The target is a low-complexity protein from Nostocaceae: MPLDYSGQNLRGRSFKGQNLTDANFSKADIRGANFTNAILKDADFTGAKAGLQKRWVIGLFLATLILSLHLIS

The starting binder is an antibody Fv: VH: EVKLVESGGGLVQPGGSLKLSCATSGFTFSKHMMYWVRQNSEKRLEWVAFINRAGSSAFYADIVKGRFTISRDNAKNTLYLQMSRLKSEDTAMYYCTRAPESTVEAEEFLSYMEDWGQGTLVTVSA VL: DIQMTQTTSSLSASLGDRVTISCRASQDIEKYLNWYQQKPDGTVKLLIFYASRLQSGVPSRFSGSGSGTDYSLTISNLEQEDIATYFCQQDFGVPDTFGGGTKLEIL

Backbone model:
Amino acid sequence: MPLDYSGQNLRGRSFKGQNLTDANFSKADIRGANFTNAILKDADFTGAKAGLQKRWVIGLFLATLILSLHLIS
Amino acid sequence: EVKLVESGGGLVQPGGSLKLSCATSGFTFSKHMMYWVRQNSEKRLEWVAFINRAGSSAFYADIVKGRFTISRDNAKNTLYLQMSRLKSEDTAMYYCTRAPESTVEAEEFLSYMEDWGQGTLVTVSA
Amino acid sequence: DIQMTQTTSSLSASLGDRVTISCRASQDIEKYLNWYQQKPDGTVKLLIFYASRLQSGVPSRFSGSGSGTDYSLTISNLEQEDIATYFCQQDFGVPDTFGGGTKLEIL
């Protein structure tokens, strides 16, 4: 069963290294949350509050994944 | 060509039940969080519920919690609202709405209601 | 819950006028503020999202502004088709809430 964090206050919470495939973060407050090395495939962030660091926290995970796929191909 | 078409409204007595449907086409339904929003006779708009893309979790306005169930069938591109123990204050035009497609880009975690159906009228009267 | 207040419930203006519709939130909503137009036939369209971003297909005479608790919708060069009721809505917190609406009539 996918993890459901929707609507929750997750400020400052660590998800470091977790498998969050299909996890639901819709409408959650993830400002300051740590997603370092988390797997975010198909995770739902619709309406989540990420603050000024939103792109860096989640974009770093995507940039790492994209770079890995590029090196493989 | 995005289409959202609500149906299933009608006249029902207090305590009764009704199931609304919203048939969708023109987009990938499974990539969008969906809402039900209603408008009462005083023209006030009220959010009723939303459901995540997968249909695995839902949130409800306090006034309908325990009486209404939002659900979706992604294979049929259809959103549902099962309403039970209806009250006179549930009388309203019920709209199906679509949130924008979820992405991980900074500007695209938004949840505005980008497309609305025409509505289906629910009247709860003795 | 976050209360959204549109103090002006009804507004009359002339063709070609510039009007501003105000919306105030009971707390800082960080620009998570959207504007909708409801025509007299009941159809609803998104105009503005995230305080100031114009939805595709909406005429550029519509613009949004604001931050914190105070937001506004500006309609320049009013046209007959702008006869409608305008609603603000916050999507910062659950429950999502709407203002009471501002009905625009053209003299």

The site is mostly loops, with an adjoining helical stretch. The antibody's heavy chain (HC) and light chain (LC), each numbered sequentially, surround target K27, while HC CDR-H3 lies along target residues 45–50 and reaches K54 and I58. All structures and binding effects here are computed rather than measured, and may be mistaken. Each mutant is compared with the reference, the best design so far.

## Mutant 1: HC S102→Q, LC Y32→D

HC S102 rests against target T46, and LC Y32 against target K49. Changing both is expected to reduce affinity. The complex cannot be modelled reliably, so crowding by glutamine and loss of the aromatic ring remain only possible explanations.

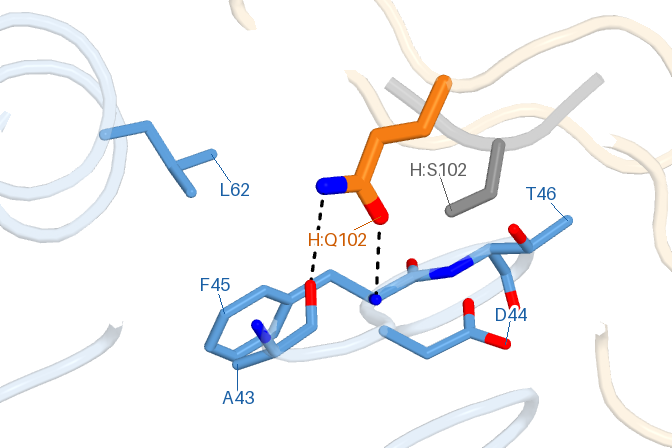
HC S102→Q near target F45 and T46, with the old side chain gray, the new one orange and target residues blue. Dashes in these pictures mark polar contacts in a single prediction; some don't hold up in repeat predictions, and the text doesn't count them.

## Mutant 2: HC S111→L, LC E30→D

HC S111 hydrogen-bonds to target K27, and LC E30 forms a salt bridge with target R31. Predicted affinity falls, and the binding geometry becomes uncertain. Leucine has no hydroxyl to offer the lysine, and aspartate has less reach than glutamate. Either could matter.

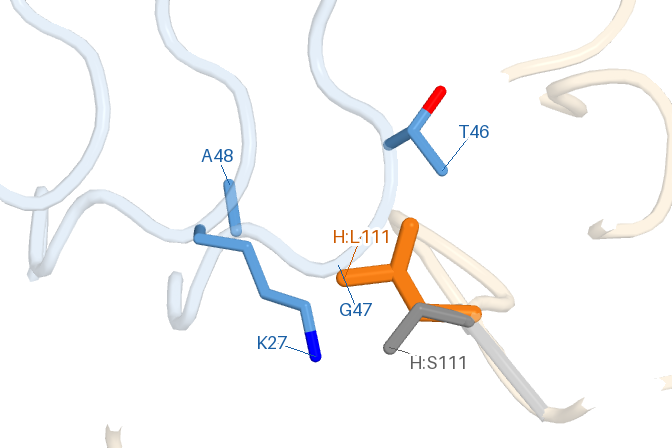
HC S111→L, overlaid on the earlier design's pose, near target K27 and G47.

## Mutant 3: HC A106→W, HC F109→K

The HC A106 backbone hydrogen-bonds to target K54, while HC F109 nestles among target F45, A48, A50, K54 and I58. This pair is expected to reduce affinity. No dependable pose emerges. A charge in that largely nonpolar niche is plausibly costly, though the bulky tryptophan may contribute.

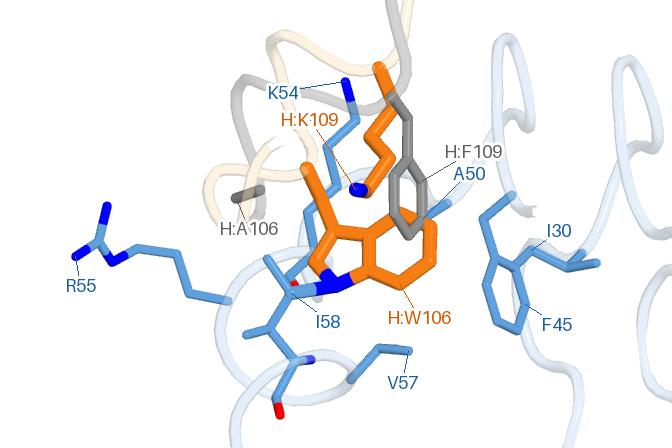
HC F109→K and A106→W near target F45, A50, K54 and I58.

## Mutant 4: HC S56→T, LC F92→W

HC S56 has no lasting target contact. LC F92 lies against target K49 and hydrogen-bonds to it through the backbone. Affinity is expected to stay about the same. Threonine remains unengaged and tryptophan keeps both contacts, suggesting that either ring can cover the lysine's aliphatic stem.

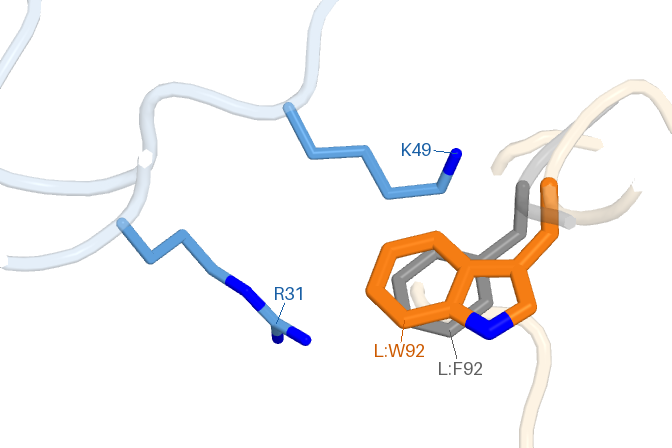
LC F92→W beside target R31 and K49.

## Mutant 5: HC F50→Y

HC F50 leans on target K27. Adding a hydroxyl leaves predicted affinity essentially unchanged. Tyrosine keeps that packing and hydrogen-bonds to target S6, but HC F59 loses touch with target G7, perhaps offsetting the gain. The starting design remains the reference.

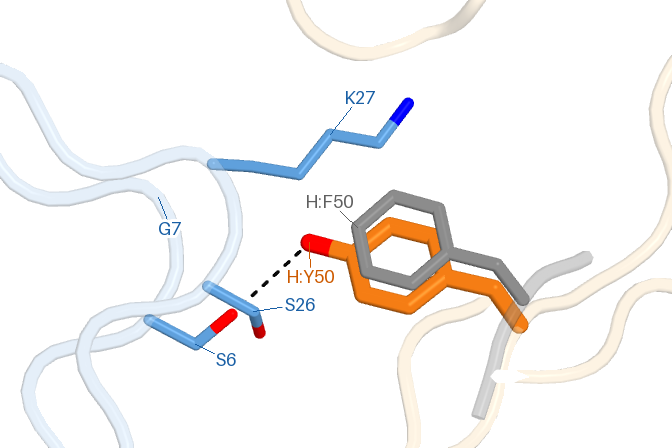
HC F50→Y near target S6, G7 and K27.

## Mutant 6: HC V104→W

HC V104, in CDR-H3, touches target I58 and L62. The substitution is expected to enhance affinity greatly, and this mutant becomes the reference.

Tryptophan contacts a different patch, target F35, L40, F45 and K54, and its backbone hydrogen-bonds to K54. Its broad ring probably buries hydrophobic surface that valine cannot reach. CDR-H2 shifts too: HC N52 gains hydrogen bonds to target D4 and S6, and HC S56 to D4. HC R53 loses its bonds to target A43 and D44, and HC S57 its bond to target N24.

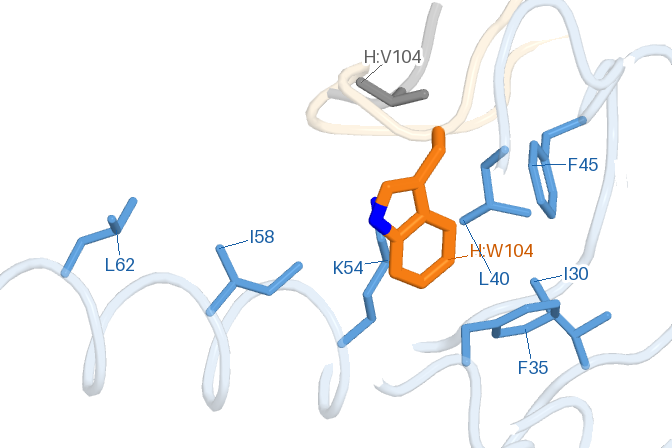
HC V104→W among target F35, L40, F45, K54, I58 and L62.

## Mutant 7: HC F50→A, HC W104→Y

HC F50 supports target K27, and HC W104 covers the patch around target F35. Together these mutations are expected to reduce affinity sharply. The modelled pose is unreliable. Both side chains shrink, so lost packing is a reasonable guess, but their effects cannot be separated.

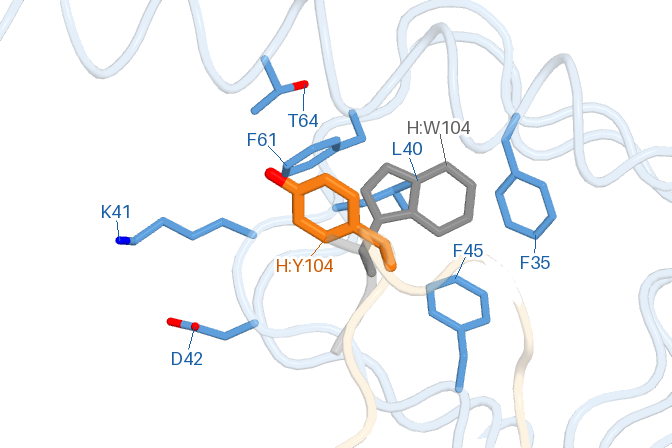
HC W104→Y near target F35, L40 and F45.

## Mutant 8: HC R53→K

In the reference, HC R53 forms a salt bridge with target D22, hydrogen-bonds to the target D42 backbone and lies against target D44. A large drop in affinity is predicted, with no trustworthy pose. Charge alone seems insufficient: arginine's flat guanidinium can engage several partners in a geometry that lysine's single amine probably cannot match.

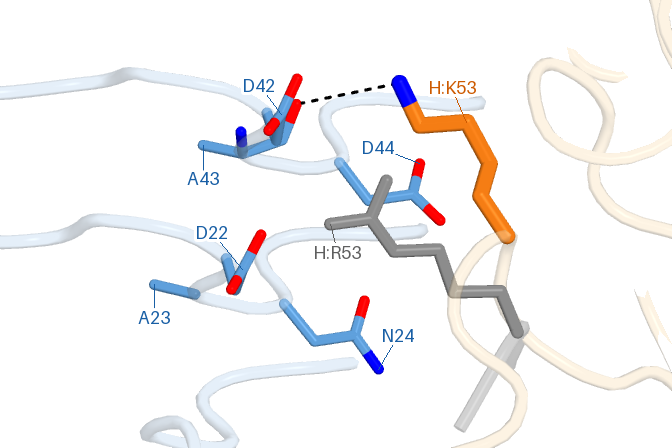
HC R53→K near target D22, D42 and D44.

## Mutant 9: HC W104→G, LC E30→Y

HC W104 sits against target F35, L40, F45 and K54, whereas LC E30 no longer has a steady partner. The mutant is expected to reduce affinity substantially and has no well-defined pose. Glycine removes the ring and may loosen the loop, making it the likelier cause, although it is not tested alone.

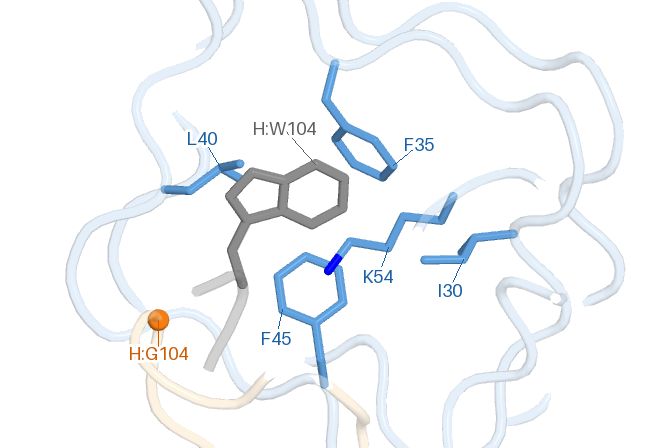
HC W104→G, overlaid on the earlier design's pose, near target F35, L40 and F45.

## Mutant 10: LC D91→R

LC D91 only grazes target K27. Reversing its charge is expected to reduce affinity severely. The binding mode is left unresolved, but a long positive side chain could repel the lysine or crowd its partners. Even a marginal contact can constrain a position.

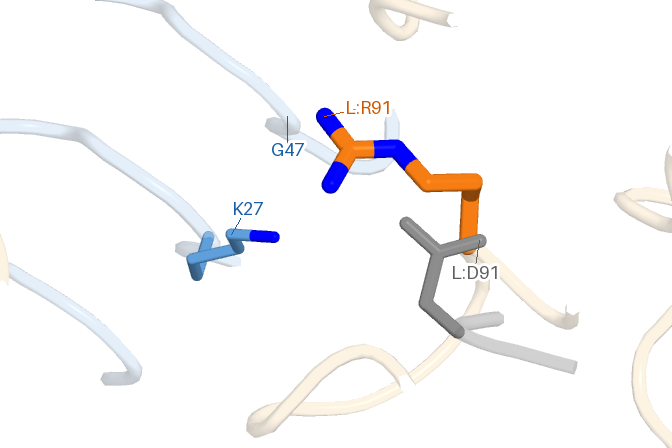
LC D91→R near target K27 and G47.

## Mutant 11: HC A54→H, HC S102→A

HC A54 just brushes target N24. HC S102 touches target T46 and shares a backbone hydrogen bond with target F45. The combination is expected to enhance affinity, and both mutations enter the reference.

Histidine reaches target P2 and D22, hydrogen-bonding to the latter. Alanine keeps serine's contacts and adds a backbone hydrogen bond to target T46, so the hydroxyl appears dispensable. Either change could supply the gain.

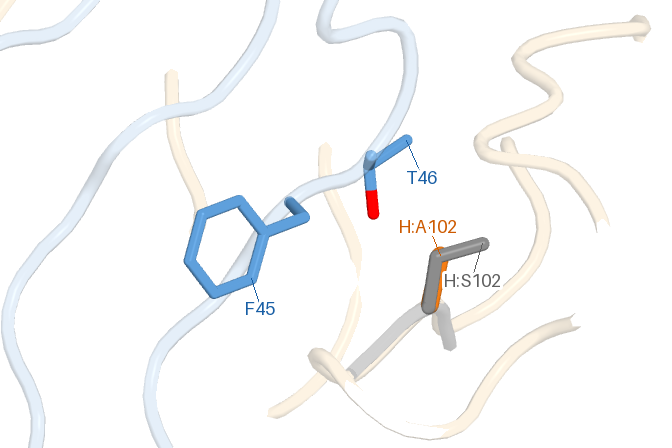
HC S102→A beside target F45 and T46.

## Mutant 12: HC M33→L, LC Q55→H

HC M33 contacts target K27 and T46, while LC Q55 has no stable contact. Predicted affinity improves, and both mutations are carried forward.

Leucine touches the same residues, and histidine stays unengaged. Nearby, HC Y35 now packs against target K27 and hydrogen-bonds to it, as LC V94 loses that contact. Leucine's less flexible shape may help organize the pocket, but an indirect effect of the histidine remains possible.

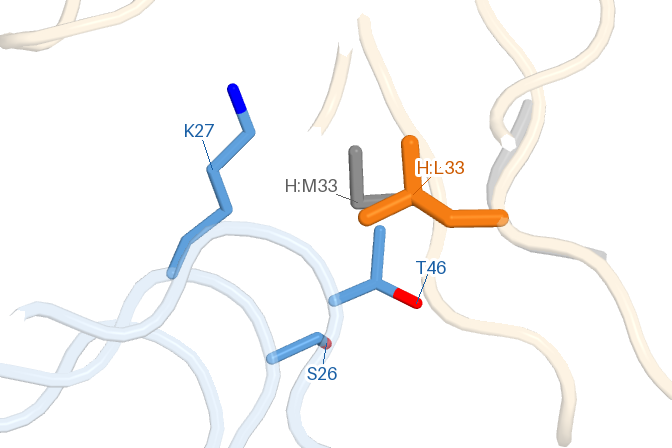
HC M33→L near target S26, K27 and T46.

## Mutant 13: HC N52→I, LC F92→Y

HC N52 hydrogen-bonds to target D4 and S6 and touches target N24. LC F92 holds target K49. These changes are expected to reduce affinity.

Tyrosine preserves the K49 contacts. Isoleucine packs against target S6 and N24 but cannot make asparagine's hydrogen bonds, the probable cost. HC L33 also loses target K27, although LC V94 regains it and HC R53 recovers a salt bridge with target D44.

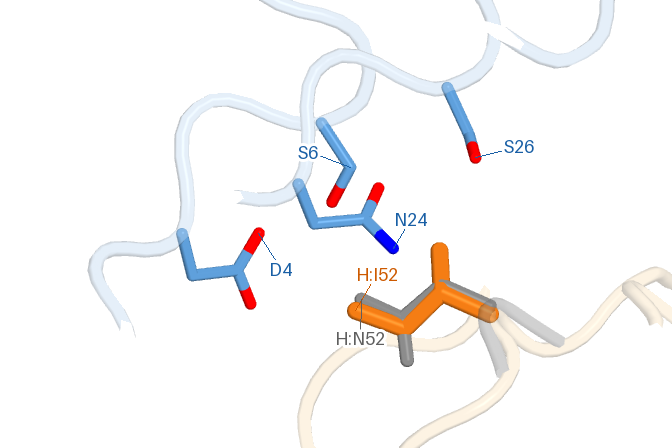
HC N52→I near target D4, S6 and N24.

## Mutant 14: HC F50→N, HC L110→N

HC F50 flanks target K27, and HC L110 shares a backbone hydrogen bond with target G47. Predicted affinity falls steeply.

Both asparagines scarcely reach the target. HC L33 loses target K27 and HC N52 loses its hydrogen bonds, while new contacts, including a salt bridge from HC K31 to target D42, apparently fail to compensate. The two hydrophobic side chains may help hold the loops in place.

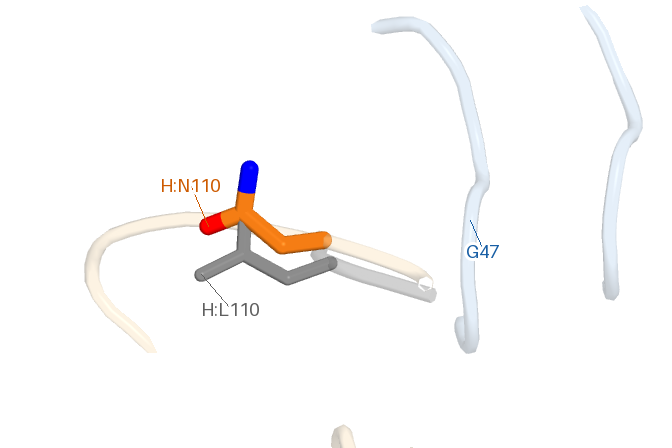
HC L110→N beside target G47.

## Mutant 15: LC F92→Y

LC F92 meets target K49 through packing and a backbone hydrogen bond. With tyrosine, affinity is expected to change little, and the reference stands. The packing persists, though the hydrogen bond disappears. This tolerance points to HC N52→I as the main liability in mutant 13.

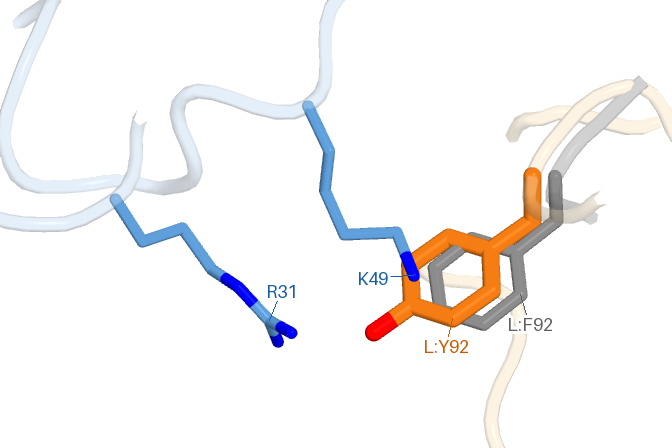
LC F92→Y beside target R31 and K49.

## The final design

Mutant 12 is the best overall, carrying HC M33→L, A54→H, S102→A and V104→W, plus LC Q55→H. It is expected to enhance affinity greatly over the start, and its modelled interface is moderately confident.

Its sequence is: VH: EVKLVESGGGLVQPGGSLKLSCATSGFTFSKHLMYWVRQNSEKRLEWVAFINRHGSSAFYADIVKGRFTISRDNAKNTLYLQMSRLKSEDTAMYYCTRAPEATWEAEEFLSYMEDWGQGTLVTVSA VL: DIQMTQTTSSLSASLGDRVTISCRASQDIEKYLNWYQQKPDGTVKLLIFYASRLHSGVPSRFSGSGSGTDYSLTISNLEQEDIATYFCQQDFGVPDTFGGGTKLEIL

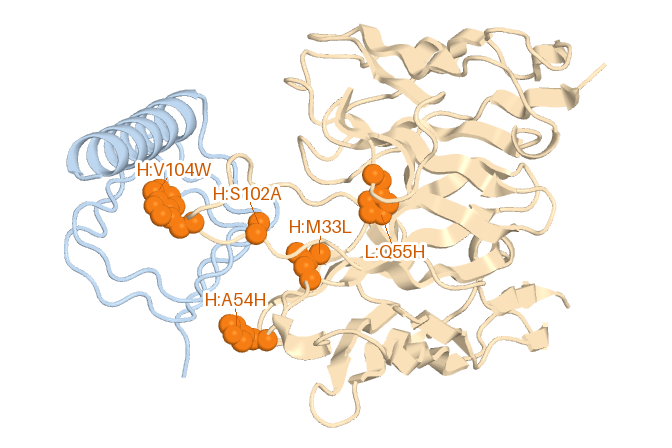
The final complex, with the target pale blue, the binder pale orange and side chains that differ from the start as orange spheres.

## What the target wants

The predictions favor large hydrophobic rings in CDR-H3: tryptophan at HC 104 against target F35, L40 and F45, and phenylalanine at HC 109 against target F45, A48 and A50. The loop's backbone bonds along target F45–G47, alongside a small residue at HC 102 and leucine at HC 110.

Around target K27, they favor packing from HC L33 and an aromatic at HC 50, with polar partners at HC Y35, HC S111 and LC D96. The target's acidic loops suit HC N52 and R53, with histidine fitting at HC 54. Against target K49, LC 92 accepts any of the three aromatics tried.

The predictions argue against lysine at HC 53, arginine at LC 91 and a nonpolar residue at HC 52. On the less direct evidence of paired mutations, they also disfavor shrinking HC 50 or 104 and placing a charge at HC 109.